Student: The target is an mRNA interferase, with this sequence: MTRRIRRGDIFSVDFEPVRGSEQGKLRPALVIQNDIGNLHSPTIIVAPIISGDKAKFRVNVAIKFPEGGLTNNSIILLNQIRTVDHLRFGQYWGHIAPATMQKVDEAIKISLGLVSI

The starting minibinder has 92 residues: LSPEEEKRLLAAQDELPDVHNAGLPEVAAILAAKGLSQEEVRKKYKKARDEAYEAMDRFMKKLVTATPEEMKEIKKEYEKVVGKIQEKAEKV

Co-folded model of the target and the binder:
């Protein structure tokens, strides 16, 4: 089912390219692309999310269950930003809080060298 | 779907409360307060979330072709269904 993709949404995303007979794996990811691009572009910029309790680096953001519809305490990886085709998007999980998105914004700036560390 | 139908479907998403904003986080808090383990809380939350998003998908499809009068009834039915999912999930 097609859903509106918004900055701050968490979706299942197929990150792995299919090679031969291999199937991709769905993993949670945070949408970080602006909403004009989310509406009009065939590609969406995302950060992957893994299970974990504590962010080890400034380019990682911790997020606690059940925020964003996540099923575990998790870590958003702003050092592993990916651009993916919108057709790779699967199940909607939820939307993160504004305060968490502010931390994500700072991690993005650090990851992309937009601020001094 | 045609471009027009896709646009109407995306607009229909805005007409339904997001299930995350409709009280699902409270289910996790309620279950934890009842003394369920973190593992059981996560399992029950995930089940309720998945059921609620499946319901949201069904009701979004109904909204795509709905008249203004039908939209009002569809929204009421959606809220009732999501409420029942939450009540079921809160039971121990």
């Amino acid at each position: 089912m097609t859903r509106r993709i918004r900055r701050g949404d968490i979706f299942s995303v197929d990150f792995e390219p299919v090679r031969g007979s291999e199937q991709g794996k769905l993993r949670p990811a945070l949408v970080i692309q602006n909403d004009i691009g989310n509406l009009h572009s065939p590609t969406i910029i995302v950060a992957p999310i893994i299970s974990g309790d504590k962010a080890k680096f400034r380019v990682n953001v911790a997020i606690k269950f059940p925020e964003g519809g996540l099923t575990n305490n998790s870590i958003i990886l702003l050092n592993q930003i990916r651009t993916v085709d919108h057709l790779r998007f699967g199940q909607y999980w939820g939307h993160i809080a504004p305060a968490t998105m502010q931390k994500v914004d700072e991690a993005i700036k650090i990851s992309l060298g937009l601020v001094s560390i | 779907l045609s471009p027009e139908e896709e646009k109407r479907l995306l607009a229909a998403q805005d007409e339904l409360p997001d299930v995350h904003n409709a009280g699902l986080p409270e289910v996790a808090a309620i279950l934890a307060a009842k003394g369920l383990s973190q593992e059981e809380v996560r399992k029950k939350y995930k089940k309720a979330r998945d059921e609620a998003y499946e319901a949201m998908d069904r009701f979004m499809k109904k909204l795509v072709t709905a008249t203004p009068e039908e939209m009002k009834e569809i929204k009421k039915e959606y809220e009732k269904v999501v409420g029942k999912i939450q009540e079921k999930a809160e039971k121990v």

Where does it sit?

Tutor: Its first two helices cover a site made mostly of loops, including the target's basic Arg3, Arg4 and Arg6, a patch around Phe65, and the aromatic pair Tyr92 and Trp93. All structures and binding effects here are computed, with nothing measured.

Student: What does the first step, P17E, do?

Tutor: Predicted binding is greatly improved, and the replacement is kept. Pro17, in helix 1, has no lasting contact. Glu17 forms a salt bridge with the target's Arg6 and lies against Arg4 and Tyr92, though near the like-charged Asp9. Removing a proline may also let the helix settle better.

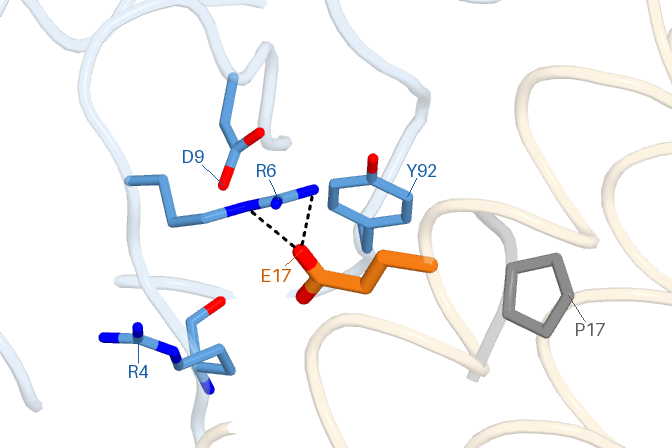
P17E beside target Arg4, Arg6, Asp9 and Tyr92, with the old side chain overlaid in gray, the new one orange and the target blue. Each close-up shows one of several predicted models, with close polar atoms joined by dashes; only those that persist from model to model count as bonds in the text.

Student: And D14Q/R42H?

Tutor: The pair comes out far behind in the prediction. Gln14 trades salt bridges to the target's Arg4 and Arg6 for hydrogen bonds. In helix 2, His42 stays against target Phe65 and hydrogen-bonds to Asn72 and the Thr71 backbone. These contacts don't show which replacement is responsible.

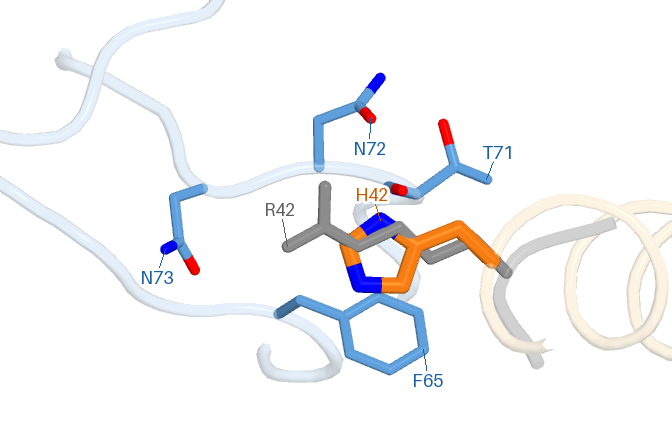
R42H with target Phe65, Thr71, Asn72 and Asn73.

Student: What about L10F?

Tutor: Predicted binding is much weaker. Phe10 meets the target's Arg4 and Leu39 as leucine does, but binder residues 13, 14 and 17 lose some contact with the target's arginines. The bulky ring may nudge this stretch of helix 1 away.

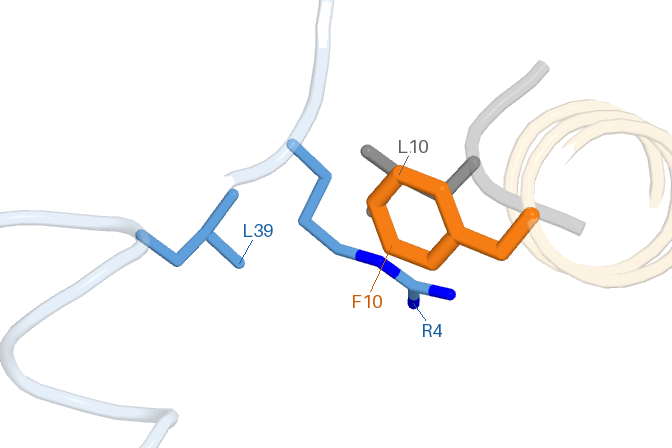
L10F with target Arg4 and Leu39.

Student: How does H20Y/Y45F fare?

Tutor: It is computed to be favorable, so both join Glu17 in the best design so far. His20 touches target Tyr92 and hydrogen-bonds to the Trp93 backbone, whereas Tyr20 rests against both residues and bonds to both backbones. In helix 2, Phe45 keeps tyrosine's contacts with target Phe65, Pro66 and Gly69. The added contacts belong to Tyr20, but the credit can't be divided.

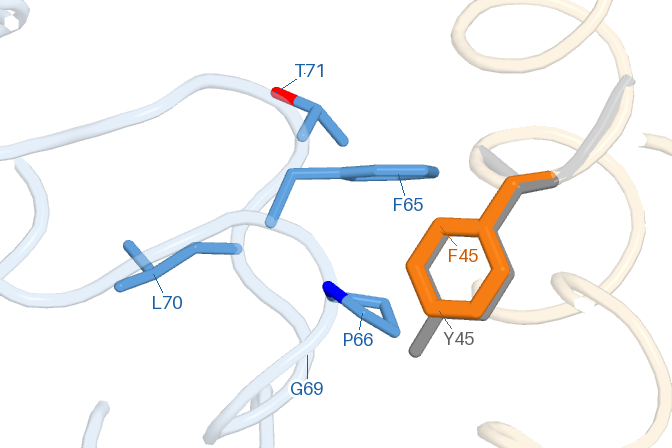
Y45F with target Phe65, Pro66 and Gly69.

Student: What happens with F45A?

Tutor: Predicted binding is sharply reduced. Alanine reaches only the target's Phe65, giving up Pro66 and Gly69, and the binder's Val41 loses Phe65 too. The ring probably supplies nonpolar coverage that a methyl group cannot.

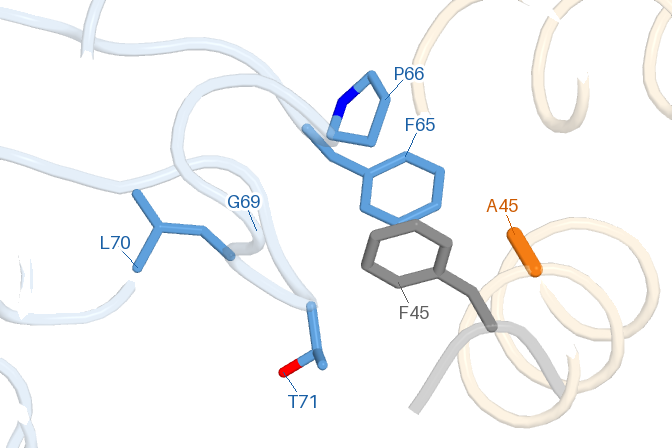
F45A with target Phe65, Pro66 and Gly69.

Student: And R42Q?

Tutor: Predicted binding is essentially unchanged, so Arg42 stays. Glutamine retains the contacts with target Phe65 and Thr71 and adds Asn72, suggesting that a positive charge is unnecessary here.

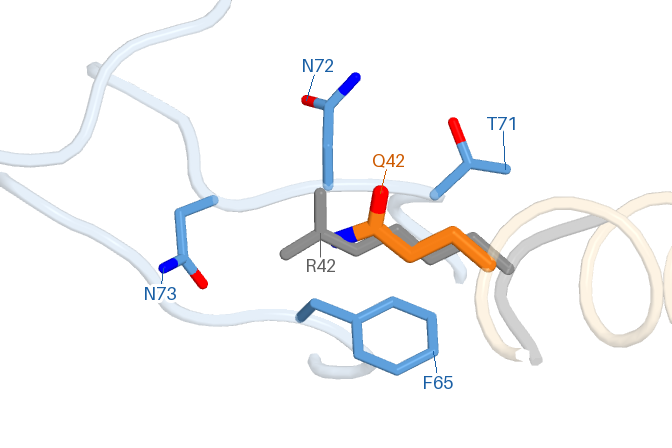
R42Q with target Phe65, Thr71, Asn72 and Asn73.

Student: What does D14W/D50W do?

Tutor: It is computed to be unfavorable. Trp14 touches the target's Arg6 but forfeits the salt bridges to Arg4 and Arg6. Trp50, in helix 2, leans on target Gln91 where aspartate makes a hydrogen bond. Added bulk or lost polar pairing could be the cost, at either position.

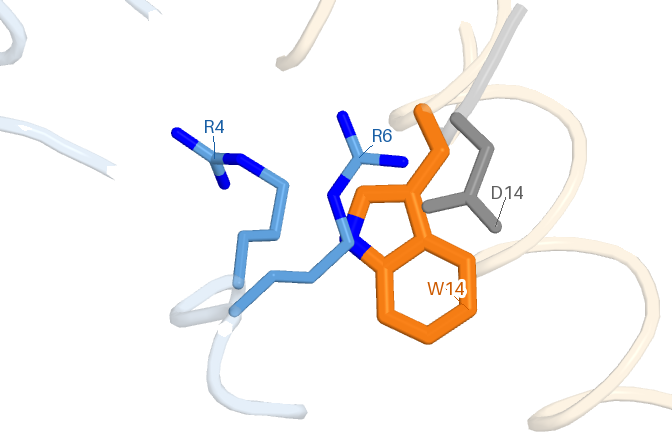
D14W with target Arg4 and Arg6.

Student: How about E17W/Y20I?

Tutor: That design falls far behind in the prediction. Trp17 lies against target Arg3 and Tyr92 without the Arg6 salt bridge. Ile20 has no stable contact, so both of tyrosine's hydrogen bonds to the target backbone disappear. New contacts from the binder's Tyr53 and Asp57 apparently can't offset the combined losses.

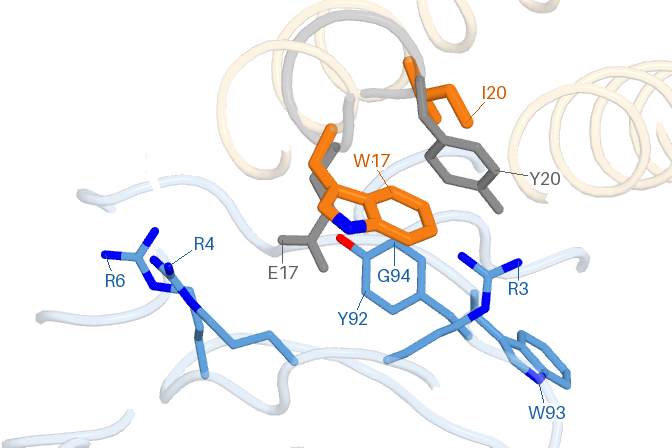
E17W/Y20I with target Arg3, Arg6, Tyr92 and Trp93.

Student: And A28S/R42Y?

Tutor: The prediction is about level, and neither is kept. Ser28, in helix 1, is small like alanine and still fits against target Phe65 and Pro66. Tyr42 preserves arginine's contacts with target Phe65 and Thr71 while adding Asn72.

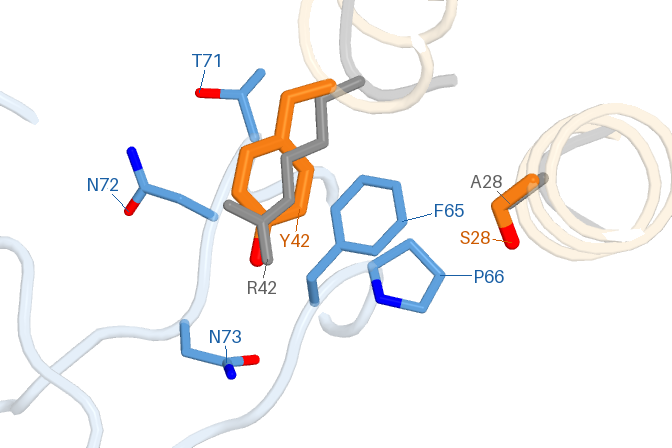
A28S/R42Y with target Phe65, Pro66, Thr71 and Asn72.

Student: What comes of Q13R/R49V?

Tutor: Predicted binding is far weaker. Gln13 rests on the target's Arg4, while Arg13 only grazes the target's first three residues. Val49, in helix 2, still touches target Trp93 but loses Gly69, including arginine's hydrogen bond to its backbone. Valine's short side chain has no donor for that bond, though either replacement could explain the drop.

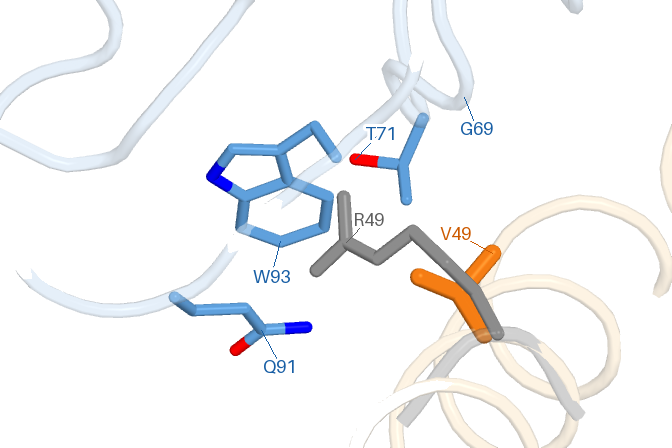
R49V with target Gly69, Thr71, Gln91 and Trp93.

Student: What about R42K/K46R?

Tutor: Computed binding hardly moves, and the pair is dropped. Lys42 keeps target Phe65 but loses Thr71, which Arg46 touches just as Lys46 does. Both side chains remain long and positive, which may be why little changes.

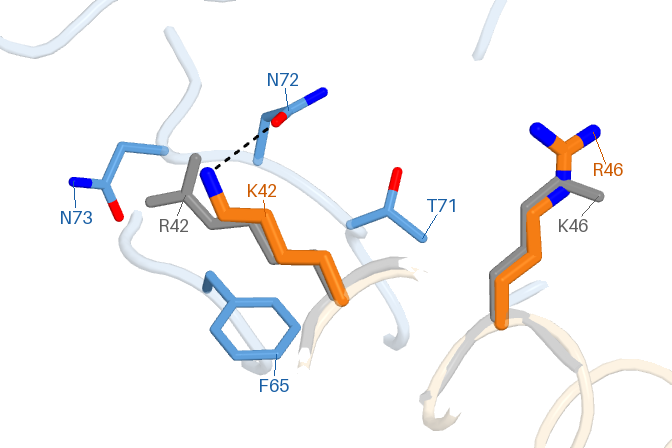
R42K/K46R with target Phe65, Thr71, Asn72 and Asn73.

Student: And N21W/R49M?

Tutor: This step is computed to be strongly unfavorable. The binder can't be placed reliably, so its new contacts are unknown. It gives up Asn21, which hydrogen-bonds from helix 1 to target Tyr92 and the His95 backbone, and Arg49, which bonds to target Gly69. Losing those polar groups, or crowding by tryptophan, might be the cause.

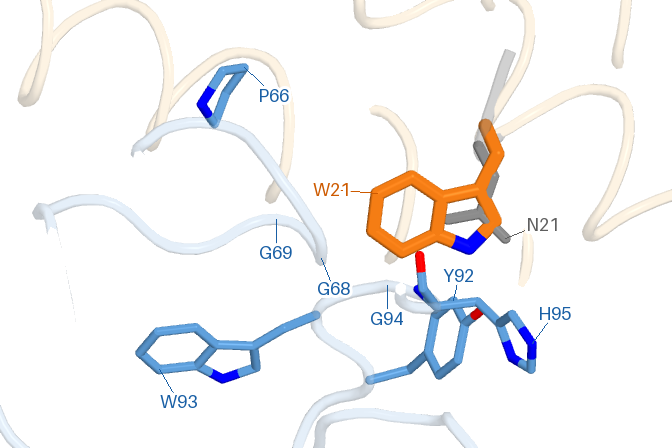
N21W laid onto the earlier design's pose, near target Tyr92, Trp93, Gly94 and His95.

Student: What does D14K do?

Tutor: Predicted binding is about the same, and Asp14 stays. Lysine touches the target's Arg6 and loses both salt bridges. Since even charge reversal is tolerated, losing those bridges seems insufficient to explain the results for D14Q/R42H and D14W/D50W.

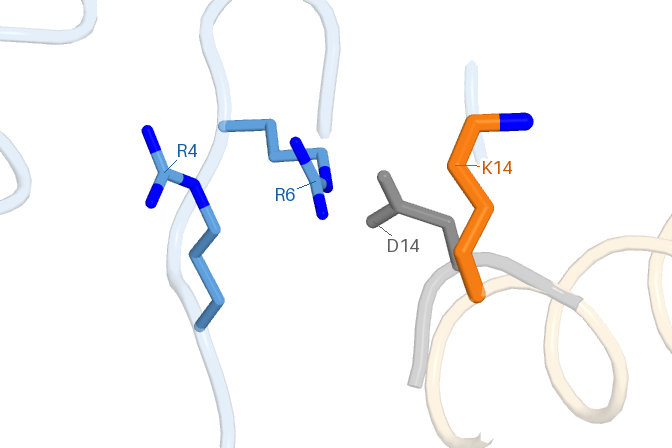
D14K with target Arg4 and Arg6.

Student: How does E6T/E17S fare?

Tutor: It roughly ties with the best design so far in the prediction and isn't adopted. Glu6, early in helix 1, only brushes target Leu39, and Thr6 has no regular partner. Ser17 exchanges glutamate's contacts, including the Arg6 bridge, for a hydrogen bond to target Arg3. So the gain from P17E may owe more to replacing proline with a polar residue than to charge.

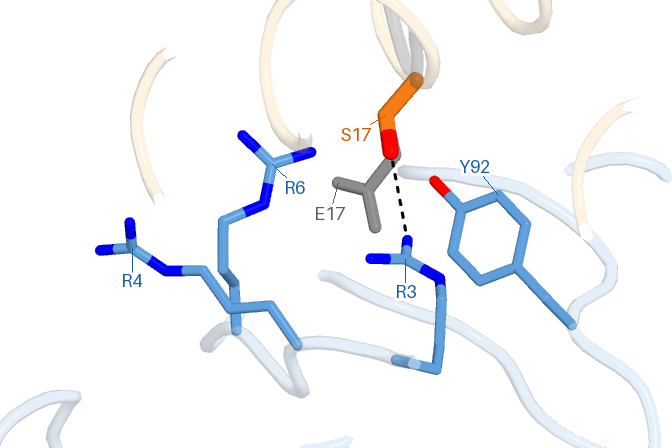
E17S with target Arg3, Arg4, Arg6 and Tyr92.

Student: And E6Y/L10I?

Tutor: It is computed to be roughly neutral, and neither is carried forward. Tyr6 skims target Leu39 as glutamate does, while Ile10 keeps target Arg4 and loses Leu39.

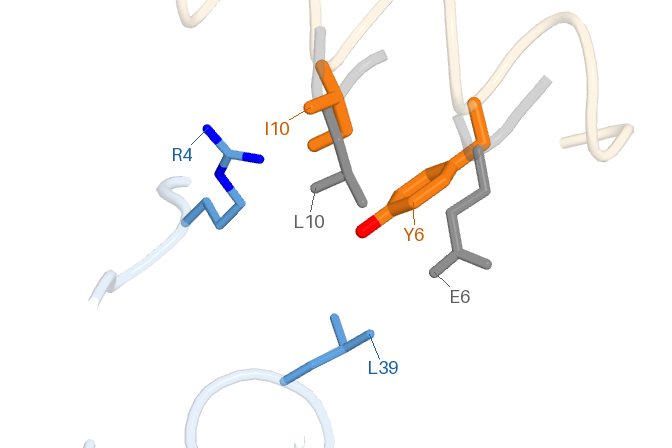
E6Y/L10I with target Arg4 and Leu39.

Student: What about L10V?

Tutor: Predicted binding is practically unchanged, so Leu10 remains. Valine also holds target Arg4 without reaching Leu39. That second contact looks dispensable, and this position seems to accept a smaller side chain more readily than a ring.

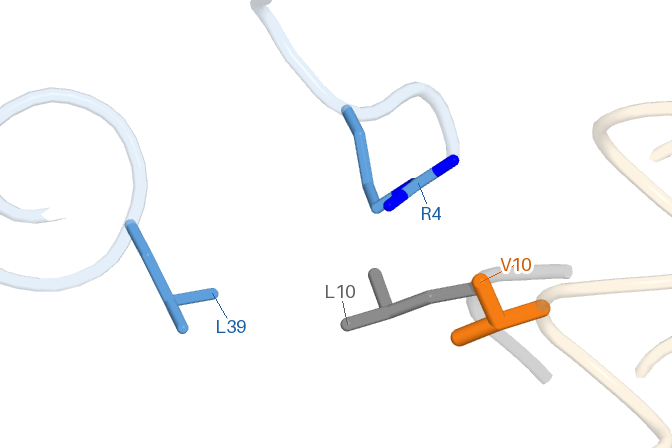
L10V with target Arg4 and Leu39.

Student: Which design is best overall?

Tutor: The one carrying P17E/H20Y/Y45F, which has a confidently modelled interface and comes out far ahead of the start in the prediction: LSPEEEKRLLAAQDELEDVYNAGLPEVAAILAAKGLSQEEVRKKFKKARDEAYEAMDRFMKKLVTATPEEMKEIKKEYEKVVGKIQEKAEKV

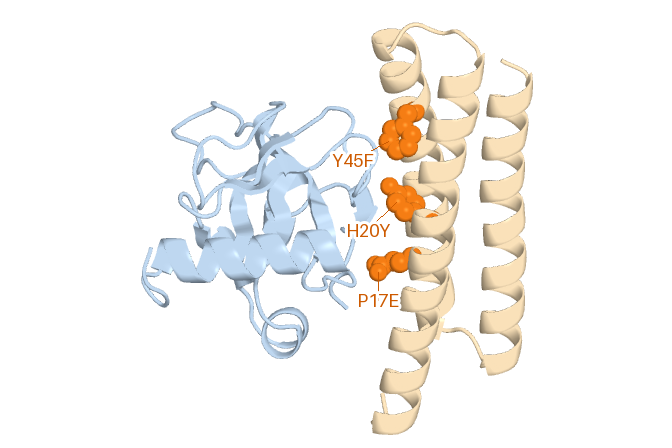
The final complex, with the target pale blue, the binder pale orange and P17E/H20Y/Y45F as orange spheres.

Student: So what does this target want from a binder?

Tutor: The predictions favor an aromatic ring at binder position 45, covering target Phe65, Pro66 and Gly69, and a polar residue such as glutamate or serine at 17, beside the target's arginines. They also favor side chains that hydrogen-bond to the target backbone: Tyr20 to Tyr92 and Trp93, Asn21 to His95, and Arg49 to Gly69. The evidence for those three comes only from paired replacements.

Binder position 10 suits a modest aliphatic side chain, while 6, 14, 28, 42 and 46 each tolerate some change. The predictions argue against proline at 17, phenylalanine at 10 and alanine at 45, against the pairs D14Q/R42H and D14W/D50W, and against combinations that strip away those backbone hydrogen bonds.